The starting design was a nanobody of 115 residues, and the predictions could not place it on its target with any confidence. That target was a VapC family toxin from a type II toxin-antitoxin system in Brevundimonas.

Target sequence: MVNAYLDASVLYSVLIADTHSERVGAWLVDGPTVTFSLWTLTETSSALSHAQRTGRITAGERRGAEIEMDRLLDPTRPDAVIGPEDFLEARRLLERHTTLRAPDALHLAIAEREGWALATLDRGLAAAAEQQGVTLALP

Starting nanobody: EVQLVESGGGLVQTGDSLRLSCAASGSISGALAVAWFRQAPGKQRELVARVFLSGSIDYADFAKVRFTISRDTAKQTVYLQMSSLRPEDTAVYYCAVVYGLRLYWGQGTQVTVSS

The two are predicted to dock like this:
Amino acid sequence: MVNAYLDASVLYSVLIADTHSERVGAWLVDGPTVTFSLWTLTETSSALSHAQRTGRITAGERRGAEIEMDRLLDPTRPDAVIGPEDFLEARRLLERHTTLRAPDALHLAIAEREGWALATLDRGLAAAAEQQGVTLALP
Amino acid sequence: EVQLVESGGGLVQTGDSLRLSCAASGSISGALAVAWFRQAPGKQRELVARVFLSGSIDYADFAKVRFTISRDTAKQTVYLQMSSLRPEDTAVYYCAVVYGLRLYWGQGTQVTVSS
């Protein structure tokens, strides 16, 4: 069974219907084992703020998405724990992949450390993952 | 949590039609996908049909002509209309829902098609 780590792009499409929700839904129907980090949740809240500010979603839709994210914090299914070495590795990744952005480098560092496949809709992050030998989960 | 209850299974004859229902215990309005699977004795569970949040529908090849999946959003219910049933359609039929990051399963309903 493949254990796949999610970045915020995938989690956003789970919470808010967008052009990628069908692709993500189809993938999840196949029954992958998925995980995320508190960074994934933080970055998703930032994306929700942007979506609300630009009128893409309402305050009510934002509130619903935040409630659903809180439900993902299940003590019987722990999220990925982030440690200081993830931040140091993220810096190394940024030196190696000069177009990678800091939030994405942290996702990559976590997935790499754990040997997890990475599920992302972000093409830049996907390209960096392949160069690092990290398997991409989302088709 | 989402709980799913399938109904509508039973013993039928070749050529008959049957409609399966899947009722959810809570709202599935935000579900990314709702699907029917089936599992014959000694076989692997296989996808029959799925409907996405967008309304798009995907059918397995064996189901494309004879089966129709539909969704009643007001009733939180998904249906599988099966027609021209054959003995090889005999299986336990399972409803499945993708909600949040989880795949939820019903307990299944038996469909038996006699020759």
């Amino acid at each position: 069974m493949v254990n796949a780590y999610l970045d915020a792009s995938v989690l956003y499409s789970v919470l808010i219907a967008d052009t990628h929700s069908e692709r993500v839904g189809a993938w999840l129907v196949d029954g992958p084992t998925v995980t995320f980090s508190l960074w994934t949740l933080t970055e998703t809240s930032s994306a929700l703020s942007h979506a609300q500010r630009t009128g893409r979603i309402t305050a009510g839709e934002r509130r619903g998405a935040e409630i659903e994210m809180d439900r993902l914090l299940d003590p019987t299914r722990p999220d990925a724990v982030i440690g200081p070495e993830d931040f140091l590795e993220a810096r190394r990744l940024l030196e190696r992949h000069t177009t990678l952005r800091a939030p994405d480098a942290l996702h990559l560092a976590i997935a790499e450390r754990e040997g997890w496949a990475l599920a992302t809709l972000d093409r830049g992050l996907a390209a960096a993952a392949e160069q690092q030998g990290v398997t991409l989960a989302l088709p | 949590e989402v709980q799913l209850v399938e109904s509508g299974g039973g013993l039928v004859q070749t050529g008959d039609s049957l409609r399966l229902s899947c009722a959810a215990s809570g709202s599935i309005s935000g579900a990314l996908a709702v699907a029917w699977f089936r599992q014959a004795p000694g076989k692997q569970r296989e996808l029959v049909a799925r409907v996405f949040l967008s309304g798009s529908i995907d059918y397995a090849d064996f189901a494309k002509v004879r089966f129709t999946i539909s969704r009643d959003t007001a009733k939180q219910t998904v249906y599988l209309q099966m027609s021209s049933l054959r003995p090889e359609d005999t299986a336990v039929y399972y409803c499945a829902v993708v909600y949040g990051l989880r795949l939820y399963w019903g307990q299944g309903t038996q469909v038996t098609v006699s020759s």

Every structure and every effect on binding here was computed, and none was measured. Residues are numbered sequentially along each chain, without an antibody numbering scheme. Each mutant was built on the best design so far, the reference, and compared with it.

## Mutant 1: positions 52 and 101

We began with two binder changes, F to R at position 52 in CDR2 and L to W at position 101 in CDR3. Their predicted effect on affinity was detrimental. Neither design had a reliable pose, so no contacts explained this, and the starting design remained the reference.

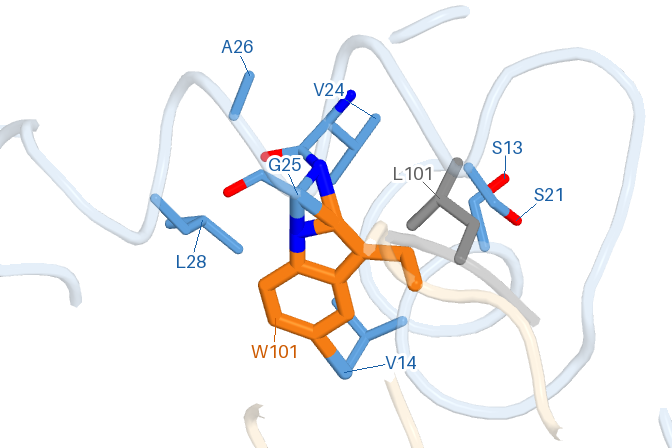
L to W at position 101 near target V14, V24 and L28, with the old binder laid onto the new pose, the old side chain gray, the new one orange and target residues blue. Throughout, dashed lines are the polar contacts of just the one model drawn; the description keeps to bonds found in a majority of the models.

## Mutant 2: position 103

Changing L to I at position 103, in CDR3, appeared detrimental to modelled binding. This only moved a branch in the side chain, but with the pose still unsettled, we could not see why it mattered.

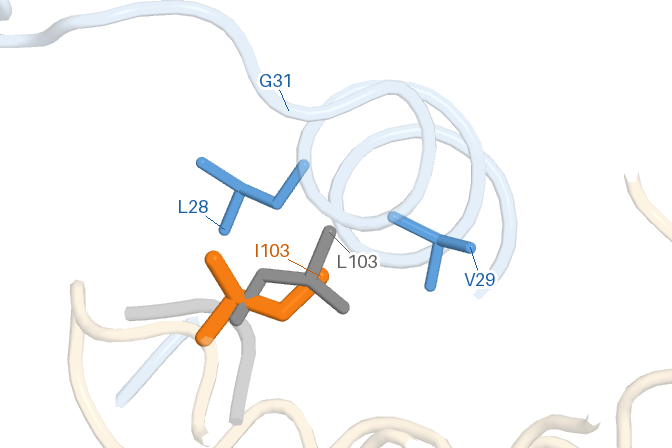
L to I at position 103, with target L28, V29 and G31.

## Mutant 3: position 103

The mutant with L to F at position 103 showed a predicted loss of affinity. Again there was no dependable pose to interpret. Leucine stayed, having outdone both its isomer and a larger aromatic residue.

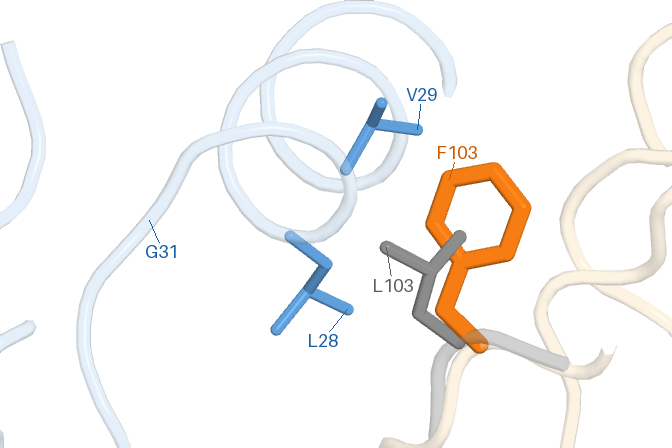
L to F at position 103, with target L28, V29 and G31.

## Mutant 4: position 100

For G to L at position 100, in CDR3, the expected effect on affinity was beneficial. A confident pose emerged, with the leucine lying against target E68 and R71 and its backbone hydrogen bonding to target R77. Replacing glycine probably helped by adding packing surface and restraining the loop. This became the reference.

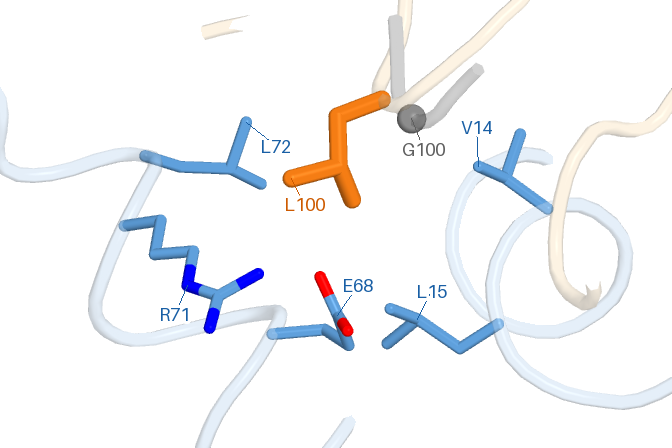
G to L at position 100, with target E68, R71 and L72.

## Mutant 5: position 52

Changing F to K at position 52 looked harmful to predicted binding, and was dropped. The phenylalanine had rested against target E22 and A26; with lysine, the pose became uncertain. Despite the nearby glutamate, this spot seemed to prefer a ring to a flexible, positive chain.

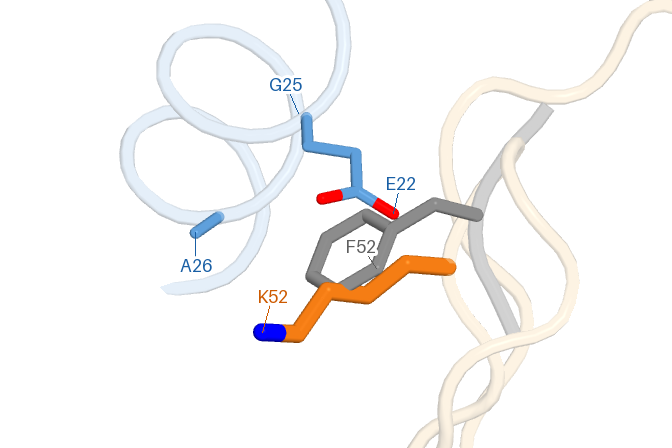
F to K at position 52, with target E22, G25 and A26.

## Mutant 6: position 54

With S to R at position 54, in CDR2, computed affinity fell, so serine stayed. It had only grazed target E22, yet arginine left the binder without a clear placement. Perhaps the long side chain was hard to accommodate.

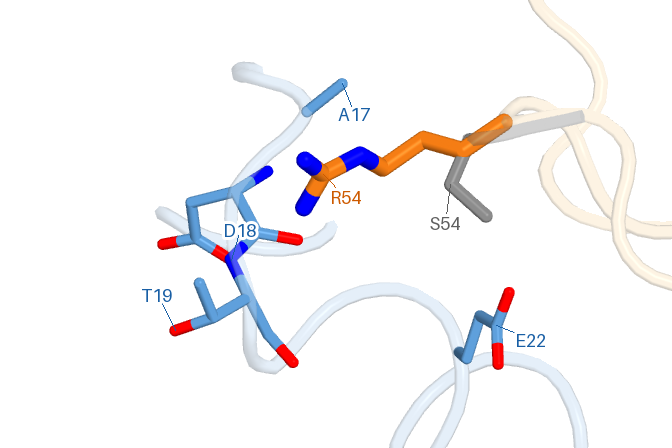
S to R at position 54, with target A17, D18, T19 and E22.

## Mutant 7: position 53

For L to R at position 53, the predicted effect on affinity was strongly beneficial. Leucine had scarcely reached target A17, whereas arginine hydrogen bonded to the backbone of target S13 and V14. Its reach and hydrogen bond donors likely suited the carbonyl oxygens there. We carried this mutant forward as the reference.

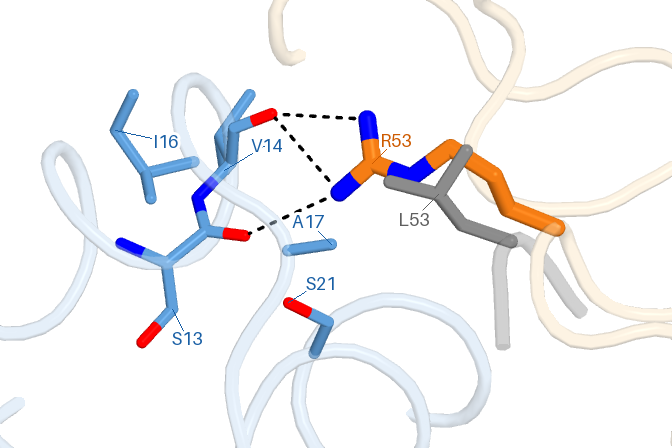
L to R at position 53, with target S13, V14 and A17.

## Mutant 8: position 102

Changing R to S at position 102, in CDR3, appeared inconsequential for modelled binding. The arginine had hydrogen bonded to the backbone of target T76 while leaning on target R77, a like charge. Serine removed that repulsion and bonded to R77, but binder L100 and Y104 lost their own hydrogen bonds to it. The gains and losses may have cancelled, and the reference stood.

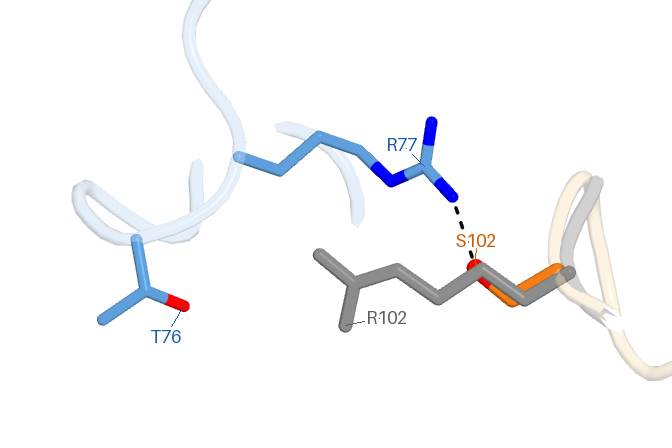
R to S at position 102, with target T76 and R77.

## Mutant 9: position 104

The mutant with Y to W at position 104, in CDR3, lost predicted affinity and was set aside. Tyrosine had hydrogen bonded to target R77, while tryptophan found no lasting contact, plausibly because it lacked the hydroxyl. Binder R102 also lost its bond to target T76 and its packing against R77.

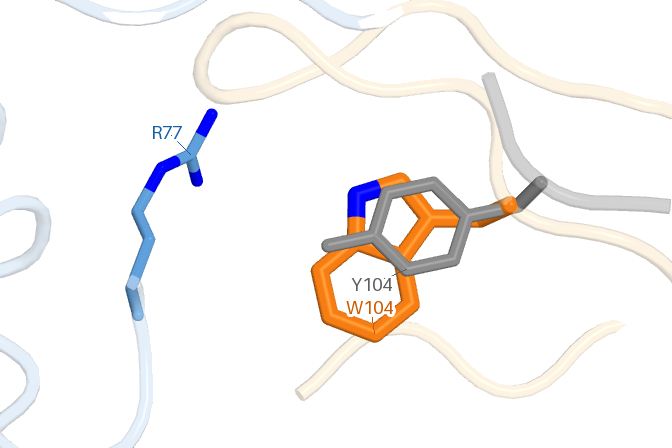
Y to W at position 104, with target R77.

## Mutant 10: position 98

For V to T at position 98, in CDR3, the computed effect on affinity was severely detrimental. Valine had touched target L28 and V29; threonine kept only L28, and the hydrogen bonds from binder R102 and Y104 disappeared. The two side chains have nearly the same shape, which suggested that a hydroxyl was unwelcome on this hydrophobic patch.

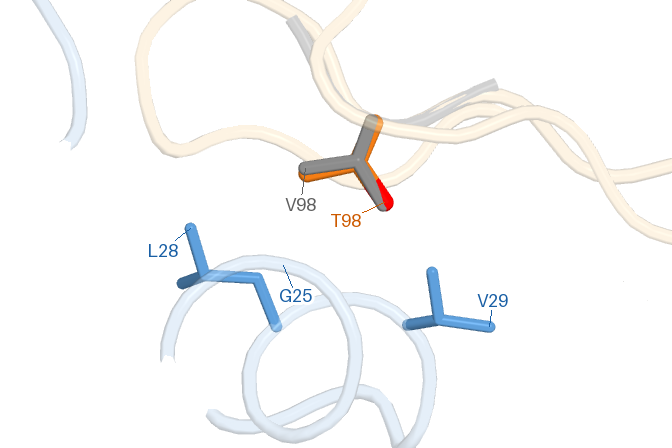
V to T at position 98, with target G25, L28 and V29.

## Mutant 11: position 98

Changing V to H at position 98 appeared very damaging to predicted binding. Histidine kept target V29 but lost L28. Binder F37 and R50 came away from target V29 and A26, respectively, and binder R53 lost its bond to target S13. Binder L100 did reach target L72, and binder R102 gained a salt bridge to target D74, but these did not compensate. The larger, polar ring probably shifted the interface, and valine stayed.

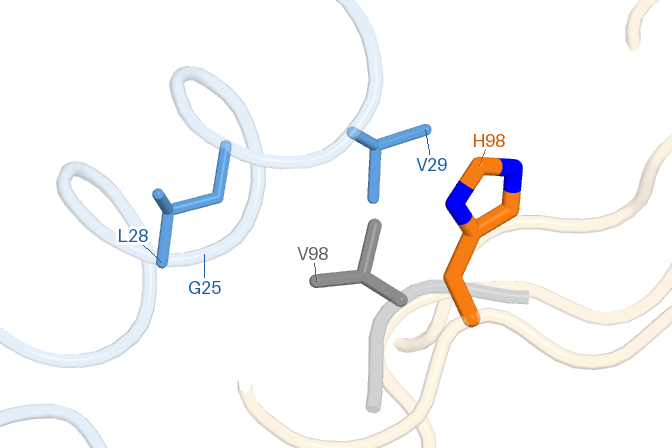
V to H at position 98, with target G25, L28 and V29.

## Mutant 12: position 101

With L to S at position 101 came a large predicted loss of affinity. Leucine had nestled among target L6, V14, F36 and L72, and with serine the pose was no longer trustworthy. A small polar residue presumably left this hydrophobic pocket unfilled.

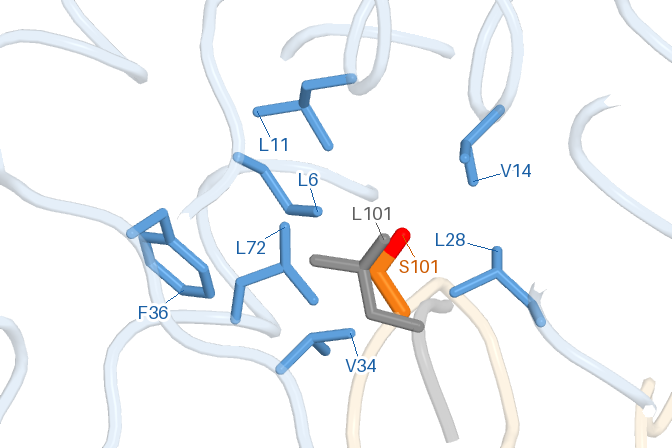
L to S at position 101, with target L6, V14, F36 and L72.

## Mutant 13: positions 101 and 102

Next came L to M at position 101 with R to I at position 102, and the expected effect on affinity was detrimental. Methionine kept leucine's partners and added target L11. Isoleucine still lay against target R77 but made no bond to T76, and binder L100 lost its backbone bond to R77. This pair alone could not tell us which change was responsible, and neither was kept.

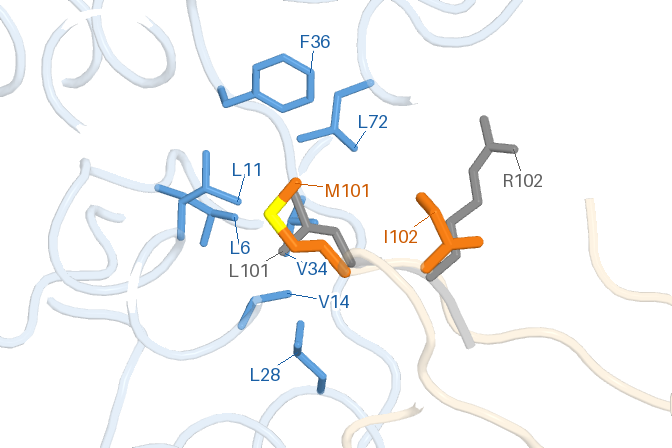
L to M at position 101 and R to I at position 102, with target L6, L11, F36 and L72.

## Mutant 14: position 101

On its own, L to M at position 101 appeared highly detrimental to modelled binding. Methionine again added target L11, but binder R102 and Y104 lost their hydrogen bonds to target T76 and R77. Leucine's compact, branched shape may have seated the loop better, so it stayed. The isoleucine in the previous mutant had apparently softened the damage.

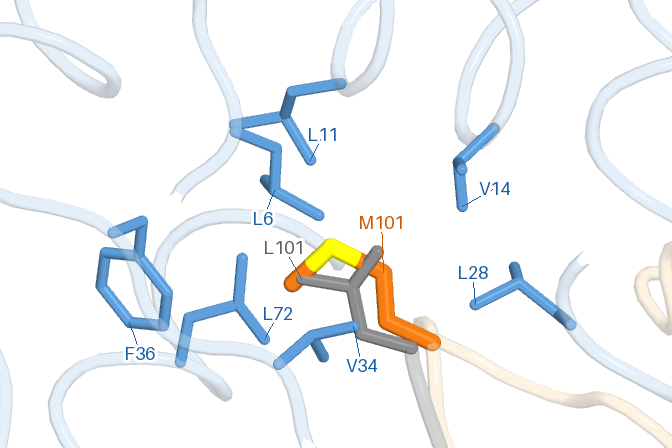
L to M at position 101, with target L6, L11, F36 and L72.

## Mutant 15: position 104

In the mutant with Y to M at position 104, predicted affinity dropped sharply. Tyrosine's hydrogen bond to target R77 vanished, and methionine held no stable contact. Binder L100 traded target R71 for L72, and both it and binder R102 lost their hydrogen bonds. Tyrosine, which we retained, seemed to help position the whole loop.

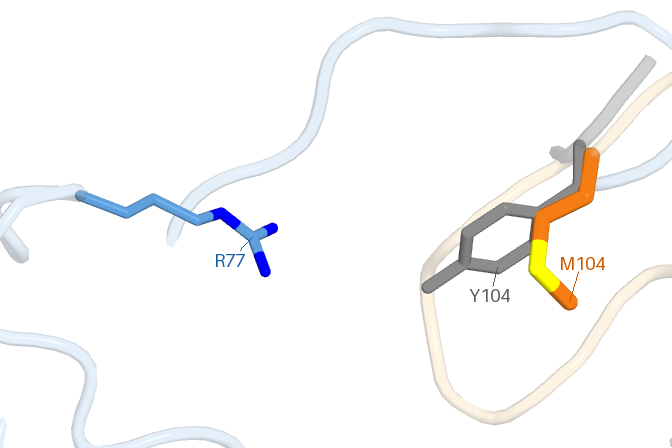
Y to M at position 104, with target R77.

## Mutant 16: position 102

For R to D at position 102, the computed effect on affinity was beneficial. Aspartate gave up the bond to target T76 but replaced repulsion with a salt bridge to target R77, and binder L100 gained target L72. Binder L100 and Y104 lost their bonds to R77, just as with serine. Since serine had only broken even, the opposite charge likely made the difference. This became the reference.

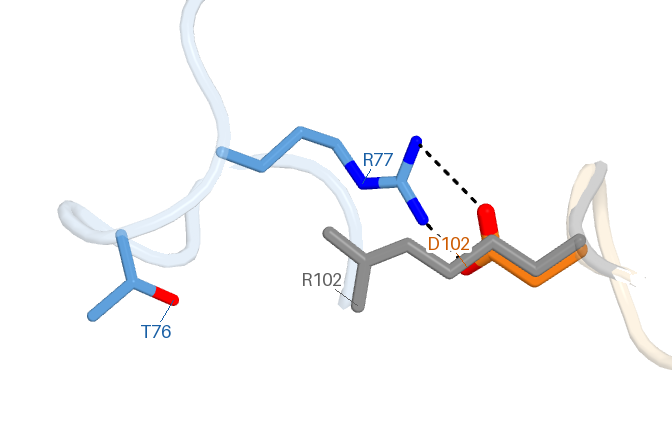
R to D at position 102, with target T76 and R77.

## Mutant 17: positions 52, 56 and 57

Three CDR2 changes came together: F to Y at position 52, S to N at position 56 and I to T at position 57. They appeared beneficial to predicted binding and were carried forward. Tyrosine kept the ring against target E22 and A26, though not G25. Asparagine preserved serine's hydrogen bond to E22 and added packing there, while position 57 made no persistent contact before or after. Binder R50 also reached target V29. No single change could be credited.

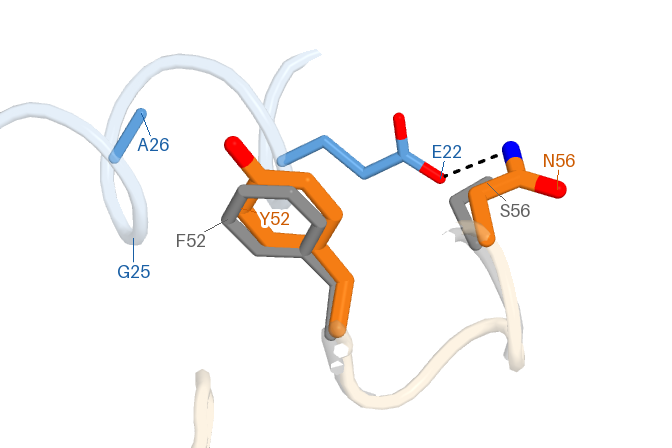
F to Y at position 52 and S to N at position 56, with target E22, G25 and A26.

## Mutant 18: positions 32 and 34

The CDR1 mutant with L to F at position 32 and V to S at position 34 gained predicted affinity and became the reference. Leucine had covered target V14, V24 and G25; phenylalanine added S13, S21 and L28. Neither residue at position 34 engaged the target consistently. Binder R50 gained a salt bridge to target D30 and binder Y52 reached target G25, while binder L100 left target E68. The broader ring was a plausible cause, though it was never tested alone.

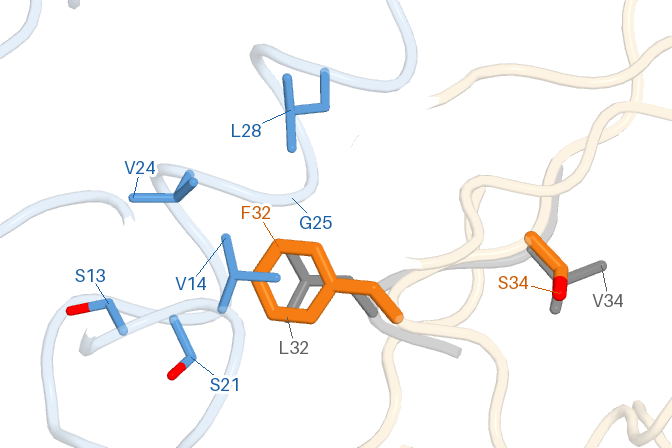
L to F at position 32 and V to S at position 34, with target S13, V14, S21, V24, G25 and L28.

## What the predictions favored

That last mutant was the best overall, with a confident interface and far better predicted binding than the start.

Final nanobody: EVQLVESGGGLVQTGDSLRLSCAASGSISGAFASAWFRQAPGKQRELVARVYRSGNTDYADFAKVRFTISRDTAKQTVYLQMSSLRPEDTAVYYCAVVYLLDLYWGQGTQVTVSS

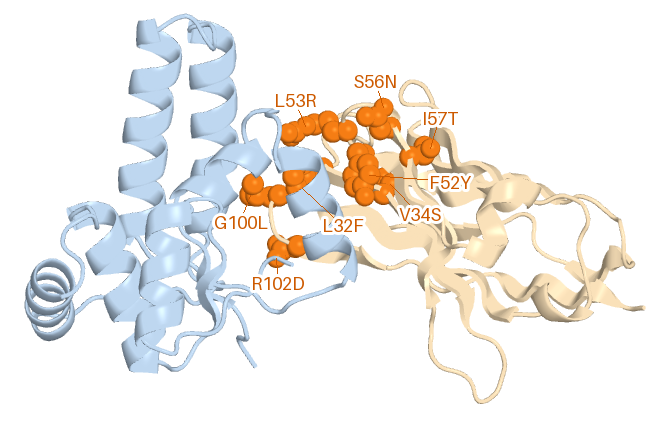
The whole final complex, with the target pale blue, the binder pale orange and side chains that differ from the start as orange spheres.

So what did this target want? The predictions favored hydrophobic packing on a mostly helical surface. Binder L101 sat among target L6, L11, F36 and L72, with binder L100 alongside on L72. Binder V98 covered target L28 and V29, and binder A35, F37 and L103 gathered around that same V29. Aromatic rings at binder positions 32 and 52 extended the packing, although F32 and Y52 each arrived with other changes.

Around that core, the predictions favored matched polar partners: arginine at binder position 53 for the backbone of target V14, and aspartate at 102 for target R77. Binder S54 and N56 hydrogen bonded to target E22, and binder R50 paired with target D30.

In the binder, they disfavored polar residues at 98, serine or methionine at 101, lysine at 52, arginine at 54, isoleucine or phenylalanine at 103, and tryptophan or methionine at 104. At 98 and 101, even seemingly conservative changes carried a large predicted cost.